Biochemist: The target is a mitochondrial inner membrane protease subunit from Protostomia, possibly just one domain.

Target: MFSKPVYKFLSVLGVTLQYACVTHCAFEYIGDFVVCSGPSMEPAIYSKDILFTEHISTRLGWFRKGDIIISKCPSNPKQHICKRLVGLPGDTIRHGFTTHTVPIGHVWLEGDNSSNSTDSRIYGPVPQGLLRGRAICRVWPLSDVTLLTT

Starting 92-residue minibinder, our first reference: MSKKEKRERNAKALEKFLKENKELVEFLLKLPGEKKIKYLKKPYTIEPLEDPNYFAMYSKDGIILAVFEIDDDGDVEAIEPGDEFYYLNNIQ

Predicted structure:
Amino acid sequence: MFSKPVYKFLSVLGVTLQYACVTHCAFEYIGDFVVCSGPSMEPAIYSKDILFTEHISTRLGWFRKGDIIISKCPSNPKQHICKRLVGLPGDTIRHGFTTHTVPIGHVWLEGDNSSNSTDSRIYGPVPQGLLRGRAICRVWPLSDVTLLTT
Amino acid sequence: MSKKEKRERNAKALEKFLKENKELVEFLLKLPGEKKIKYLKKPYTIEPLEDPNYFAMYSKDGIILAVFEIDDDGDVEAIEPGDEFYYLNNIQ
């Protein structure tokens, strides 16, 4: 594989410079890297995956169904959770034999691994003020770099 | 000192904050769409969270309206549901 070690080195430098440029251009809408923990978003996201997230959604309220959201945990706001946005204001969410309508200013969050996720099915709609970011892509492991947007 | 004592101190700070910010409370109560808020005897409840520095406000129907954080100085910060058109700058 290595027949071109200089080329591989230059490719790594290119990726590094690309990230630096993106960070600089978006510094008014700072993104963060987040390390995921726990099984609630499997198989989309595994424990120890590193995501790049953007904070534009917390300033502008731009959320789409299917987005992966980083939010403060409603029952323990010192902790952050990573869940998928399933419901927007006005949506009707069916959970078992009950139906929930998402109020204005709220969202409905669910983990992809429904048998192993504590989310809106337990604590109800989540106030949008608790949302901290939207995951754009997984950047680690390098063998599994992937866009997470729809 | 103890979690119970912290919660009691912070609950008093939160009650004072809510009395001083009645417009915020009215705004939060309207988010679920209830039009008869004035006629409700207890339109919301406040519950302590696991961490003694945090409290959640619930509507009569059990919907989380806001989360409040009280710092060591007794200052209260509201983490409100946003209206996507008026978030941050339209608290009434």

Where is the site?

Structural biologist: Mainly on target loops Pro74 to Lys78 and Pro103 to His106, plus the largely helical Pro127 to Leu130. All structures and binding changes here are computed predictions, not observations.

Biochemist: Binder Leu65 grazes target His106 and Pro127; Pro81 rests against both and Gly105. How would you categorise Leu65Lys with Pro81Gly?

Structural biologist: Strongly affinity-reducing in the prediction, with no reliable pose. Losing proline's rigidity or introducing a charge may be responsible.

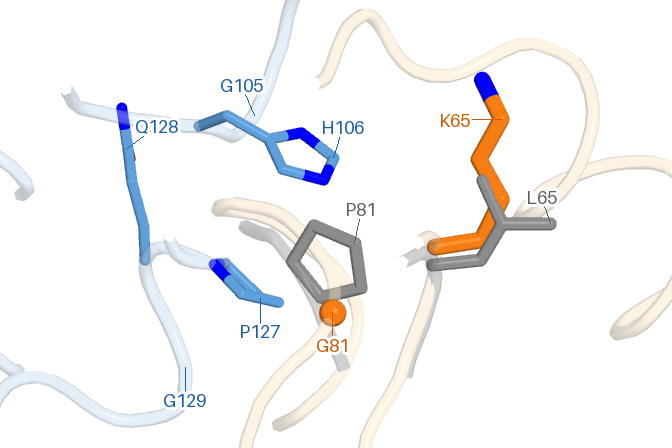
Pro81Gly and Leu65Lys overlaid on the reference near target His106 and Pro127, with old side chains gray, new ones orange and target residues blue. Throughout, dashed lines are the polar contacts of just the one model drawn; only those that persist from model to model count as bonds in the text.

Biochemist: Ile64 contacts target Pro74 and Pro127, and its backbone hydrogen-bonds to His106; Gly82 skims target Gln128. Does Ile64Trp with Gly82Ser weaken or strengthen association?

Structural biologist: It greatly weakens predicted association, leaving placement uncertain. Tryptophan may be too bulky here.

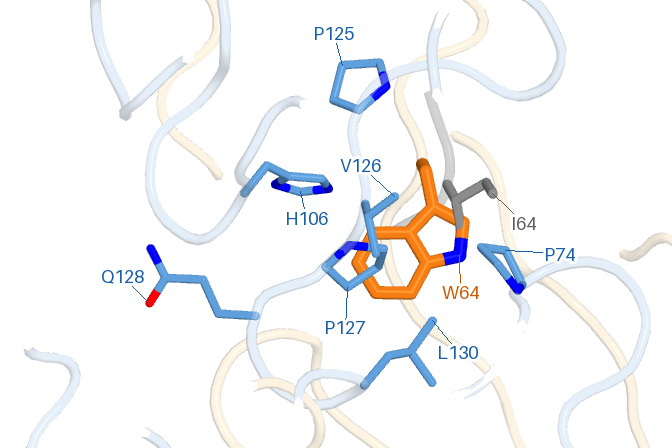
Ile64Trp overlaid near target Pro74, His106 and Pro127.

Biochemist: Ile63 meets target Pro103 and His106, Ile79 meets Gly129 and Leu130, and Tyr87 brushes Thr58. Would Ile63Thr, Ile79Glu and Tyr87Phe make the binder better?

Structural biologist: Probably not; it looks far worse, without a dependable pose. Both isoleucines become polar, plausibly costing hydrophobic packing.

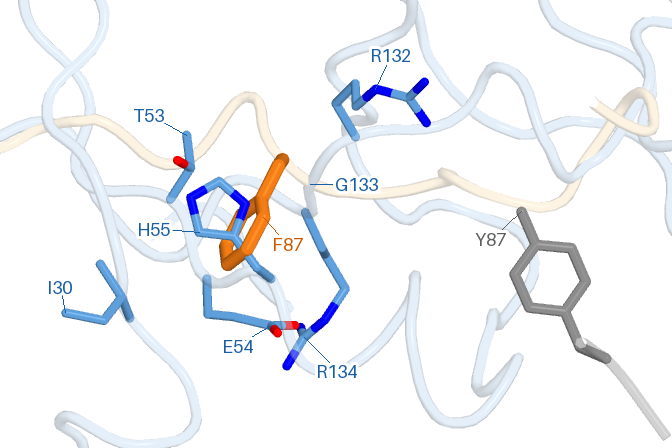
Tyr87Phe overlaid near target His55 and Arg132.

Biochemist: Ile63Val, Leu65Phe and Pro81Val change three neighbours of target His106. Does this design bind more tightly?

Structural biologist: No; predicted binding is much weaker, and the pose unresolved. All remain nonpolar, suggesting shape matters too.

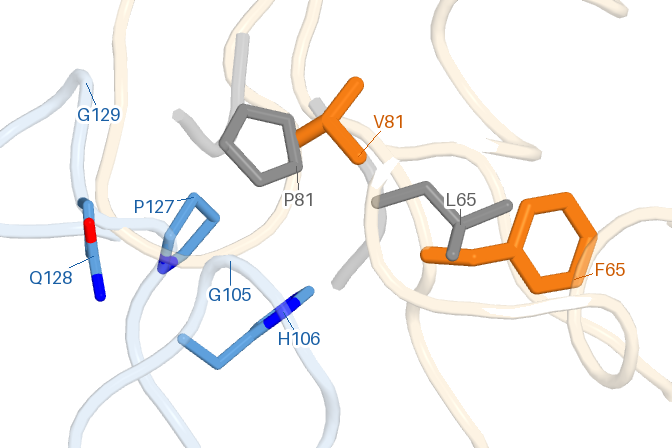
Pro81Val and Leu65Phe overlaid near target His106 and Pro127.

Biochemist: Leu31 lies against target Ile104 and His106, and Leu49 against Ser75 and Pro77. Are Leu31Glu and Leu49Asp, with Tyr87Phe again, an improvement?

Structural biologist: No, a large predicted step backward, with no trustworthy placement. Burying carboxylates where leucines sat is probably costly.

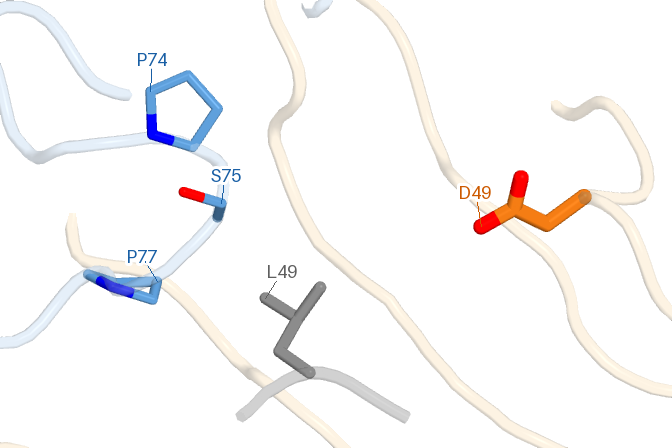
Leu49Asp overlaid near target Ser75 and Pro77.

Biochemist: Helical Lys22 has no lasting target contact; strand residue Glu80 shares a backbone hydrogen bond with target Gly129. How would you categorise Lys22Pro with Glu80Met?

Structural biologist: Affinity-enhancing, as modelled, so this becomes the reference. Met80 keeps that bond and Pro22 gains no partner, leaving the improvement unexplained by contacts.

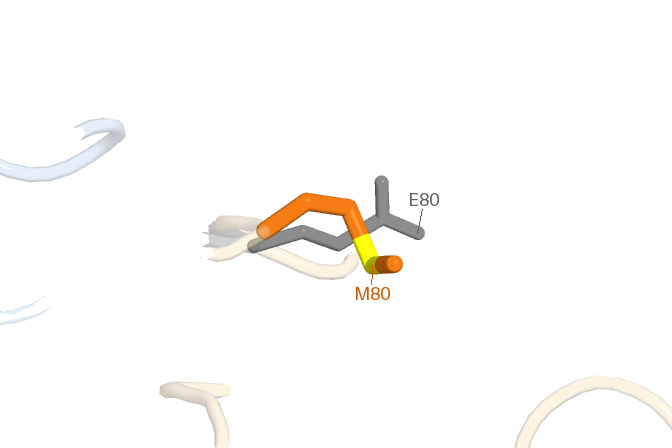
Glu80Met, with no target residue close enough to draw.

Biochemist: Leu31 now grazes target Pro103 and Ile104, Glu50 touches and hydrogen-bonds to Asn76, and Leu65 skims His106 and Pro127. Do Leu31Ile, Glu50Arg and Leu65Ser weaken or strengthen association?

Structural biologist: They are predicted to weaken it greatly. Ile31 loses contact, Arg50 only brushes target Ser75 and Asn76, and Ser65 just reaches His106. The lost hydrogen bond may contribute.

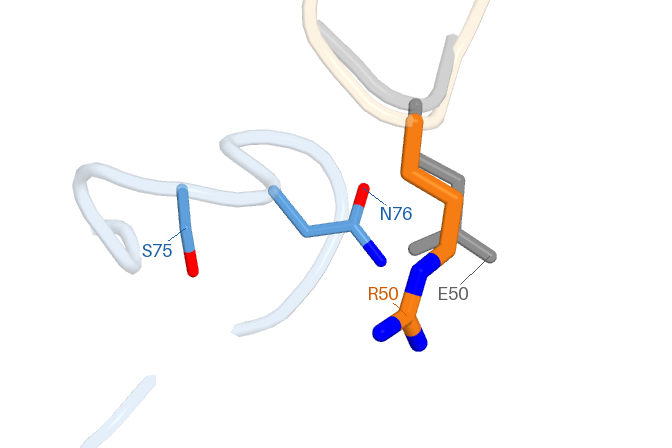
Glu50Arg beside target Ser75 and Asn76.

Biochemist: Pro32 brushes target Pro103, while Ile64 engages His106 and Pro127. Would the loop swaps Pro32Glu and Ile64Thr help?

Structural biologist: Probably not; the design looks far worse and cannot be placed reliably. Like tryptophan, threonine may fit isoleucine's niche poorly.

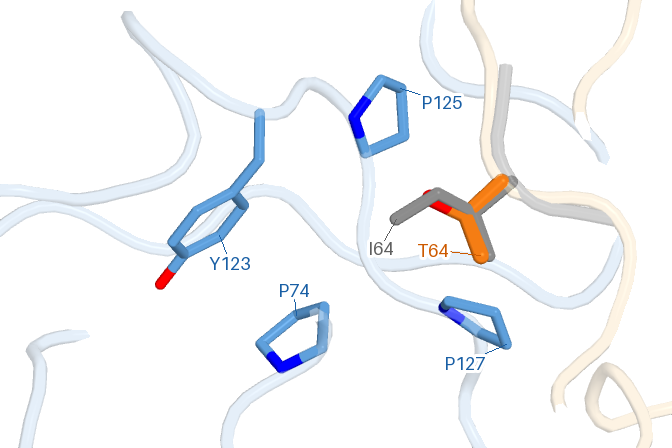
Ile64Thr near target Pro74 and Pro127.

Biochemist: Asp51 forms a salt bridge with target Lys78; Met80 and Gly82 make backbone hydrogen bonds with target Gly129 and Gly105, respectively. Do Asp51Gln, Met80Phe and Gly82Ala tighten binding?

Structural biologist: No; computed binding is much weaker, with no settled pose. Added bulk could disturb the backbone pairing.

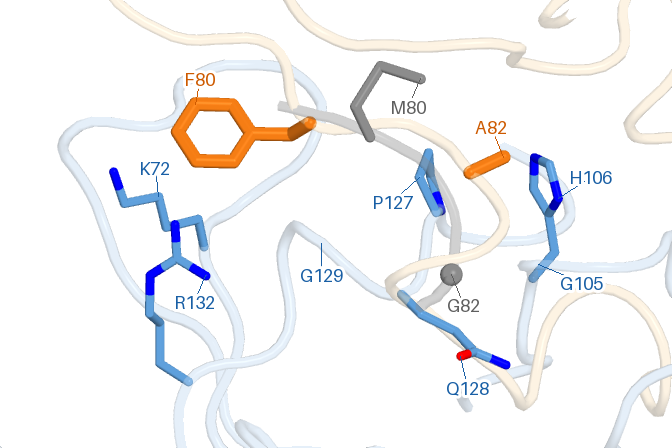
Met80Phe and Gly82Ala overlaid near target Gly105 and Gly129.

Biochemist: Leu31 skims target Pro103 and Ile104, Tyr58 lacks a steady partner, and Pro81 meets target Gly105, His106 and Pro127. Are Leu31Tyr, Tyr58Lys and Pro81Ala an improvement?

Structural biologist: Yes, a predicted improvement, and the new reference. Contacts at binder positions 31 and 58 are unchanged, but Ala81 takes over Met80's backbone bond to target Gly129. Met80 replaces Ile79 against target Gly129 and Leu130 and also reaches Lys72. Alanine has the backbone NH that proline lacks, which may allow this shift, though the swap isn't isolated.

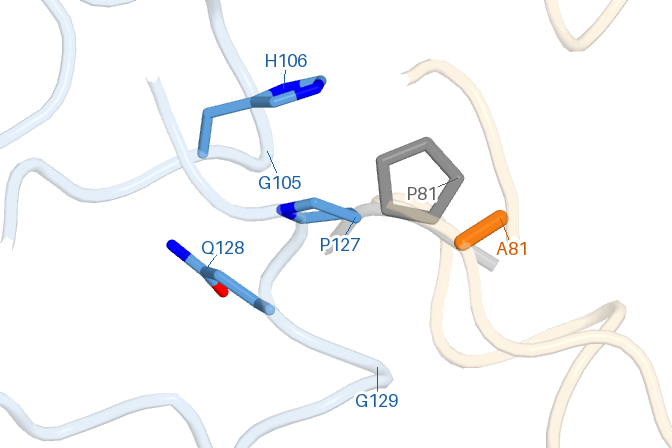
Pro81Ala near target Gly105, Pro127 and Gly129.

Biochemist: Asp51 pairs with target Lys78, Glu84 grazes Arg59 and Leu60, and Tyr87 now has no stable contact. How would you categorise Asp51Ser, Glu84Ala and Tyr87Leu?

Structural biologist: About affinity-neutral by prediction, so the reference stays. Ala84 and Leu87 make no steady contact. Ser51 still leans on target Lys78, suggesting the lost salt bridge is dispensable.

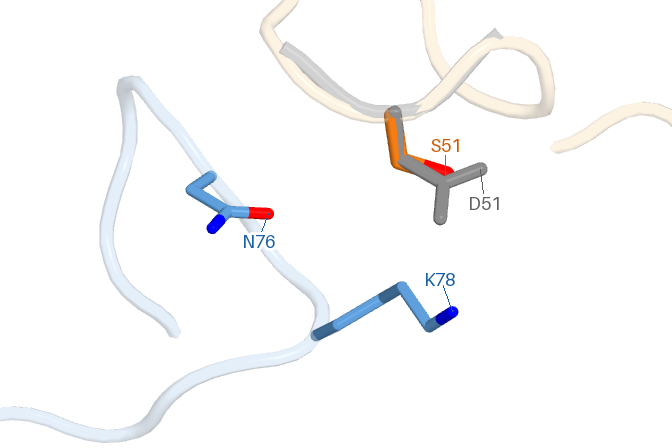
Asp51Ser beside target Asn76 and Lys78.

Biochemist: Leu49 contacts target Ser75 and Pro77, Tyr54 contacts Pro77 and Lys78, and Ile63 contacts Pro103 and His106. Do Leu49Phe, Tyr54Arg and Ile63Lys weaken or strengthen association?

Structural biologist: They sharply weaken modelled association, and no clear pose emerges. Positive charges probably suit these prolines and the nearby lysine poorly.

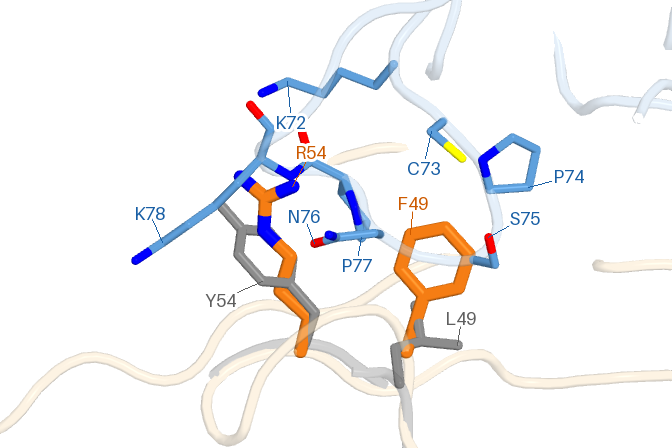
Leu49Phe and Tyr54Arg overlaid near target Ser75, Pro77 and Lys78.

Biochemist: Met80 nestles against target Lys72, Gly129 and Leu130, while Tyr87 remains unengaged. Would Met80Val with Tyr87Phe be better?

Structural biologist: Probably not; it looks worse. Phe87 gains no partner. Val80 takes the target Gly129 bond from Ala81, which now meets target Gly105. Ile79 returns to its earlier partners, and Glu50 loses packing against target Asn76. Valine may be too short to hold the shifted arrangement.

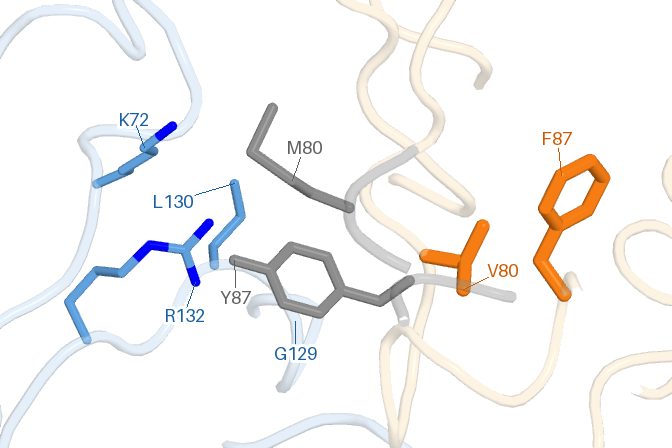
Met80Val and Tyr87Phe with target Lys72, Gly129 and Leu130.

Biochemist: Phe27 and Lys36 lack steady target contacts; Glu84 brushes target Arg59 and Leu60. Do Phe27Lys, Lys36Asp and Glu84Gly tighten binding?

Structural biologist: Yes, tighter binding is predicted, making this the reference. Lys27 and Asp36 stay unengaged, and Gly84 merely skims target Gly129, so contacts offer little explanation.

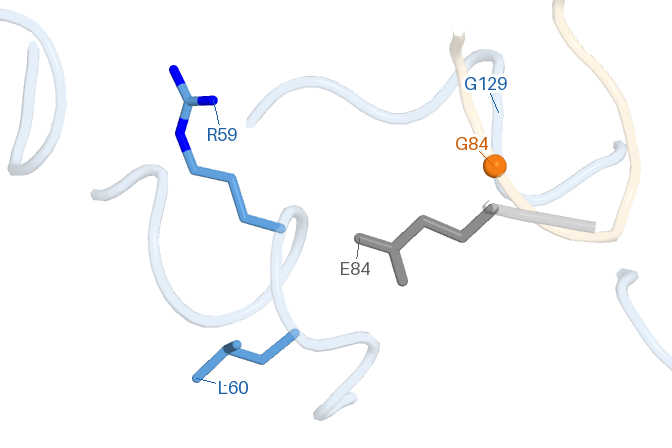
Glu84Gly with target Arg59, Leu60 and Gly129.

Biochemist: Leu49 meets target Ser75 and Pro77, Glu50 hydrogen-bonds to Ser75 and Asn76, and Met80 meets Lys72, Gly129 and Leu130. Are Leu49Phe, Glu50Arg and Met80Asn an improvement?

Structural biologist: No, a large computed step backward, with placement uncertain. Short, polar asparagine probably cannot replace methionine's packing, and the loop swaps may disrupt hydrogen bonding.

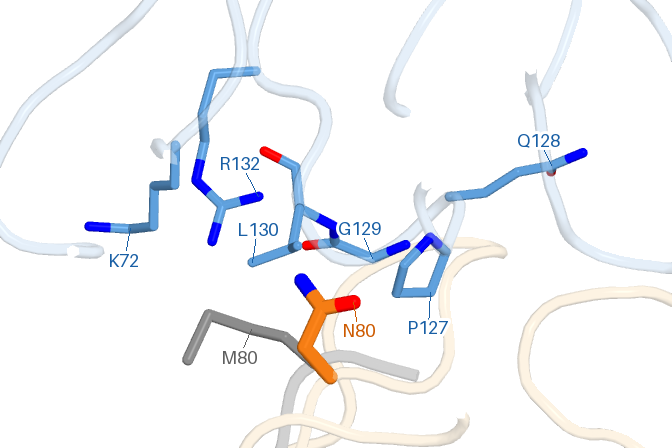
Met80Asn overlaid near target Lys72, Gly129 and Leu130.

Biochemist: Leu49 and Glu50 have those same partners, and strand residue Val67 rests on target Leu130. Do Leu49Asp, Glu50Tyr and Val67Tyr tighten binding?

Structural biologist: No; expected binding is far weaker. Asp49 only grazes target Ser75 to Pro77, and Tyr50 disengages. Tyr67 contacts target Pro74 and Pro77 and hydrogen-bonds to Pro74's backbone, apparently too little compensation.

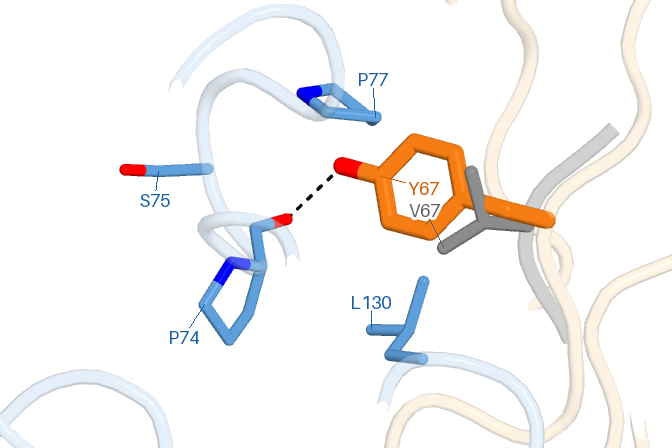
Val67Tyr near target Pro74, Pro77 and Leu130.

Biochemist: Which design is best overall?

Structural biologist: The one carrying Lys22Pro, Phe27Lys, Leu31Tyr, Lys36Asp, Tyr58Lys, Glu80Met, Pro81Ala and Glu84Gly. It is predicted to bind far better than the start, with a confidently modelled interface.

Its sequence: MSKKEKRERNAKALEKFLKENPELVEKLLKYPGEKDIKYLKKPYTIEPLEDPNYFAMKSKDGIILAVFEIDDDGDVEAIMAGDGFYYLNNIQ

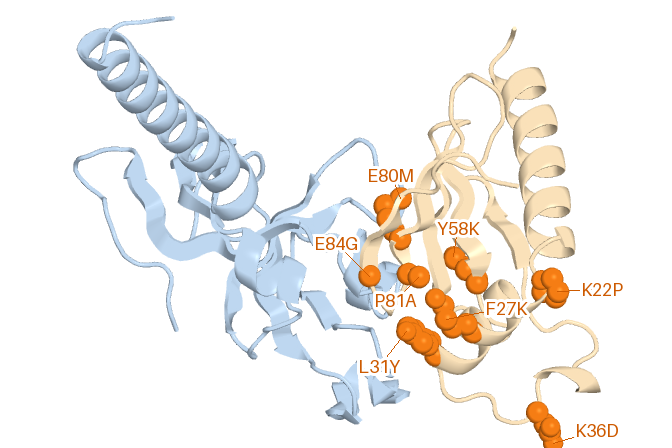
The final complex, with target pale blue, binder pale orange and changed side chains as orange spheres.

Biochemist: What does this target want from a binder?

Structural biologist: The predictions favor well-fitted hydrophobic side chains against its prolines: binder Leu49 and Tyr54 on Pro77, Ile63 on Pro103, and Ile64 on Pro127. They favor Glu50 hydrogen-bonding to target Ser75 and Asn76, and backbone bonds from Ile64 and Ala81 to target His106 and Gly129. Compact Val67 and long, flexible Met80 cover target Leu130, while Phe85 lies against target Arg132. Binder position 51 appears to tolerate losing its charge.

They disfavor charges or extra bulk at those hydrophobic positions, arginine or tyrosine at binder position 50, and shorter side chains at 80. Since every design combines swaps, each single-position preference remains an inference.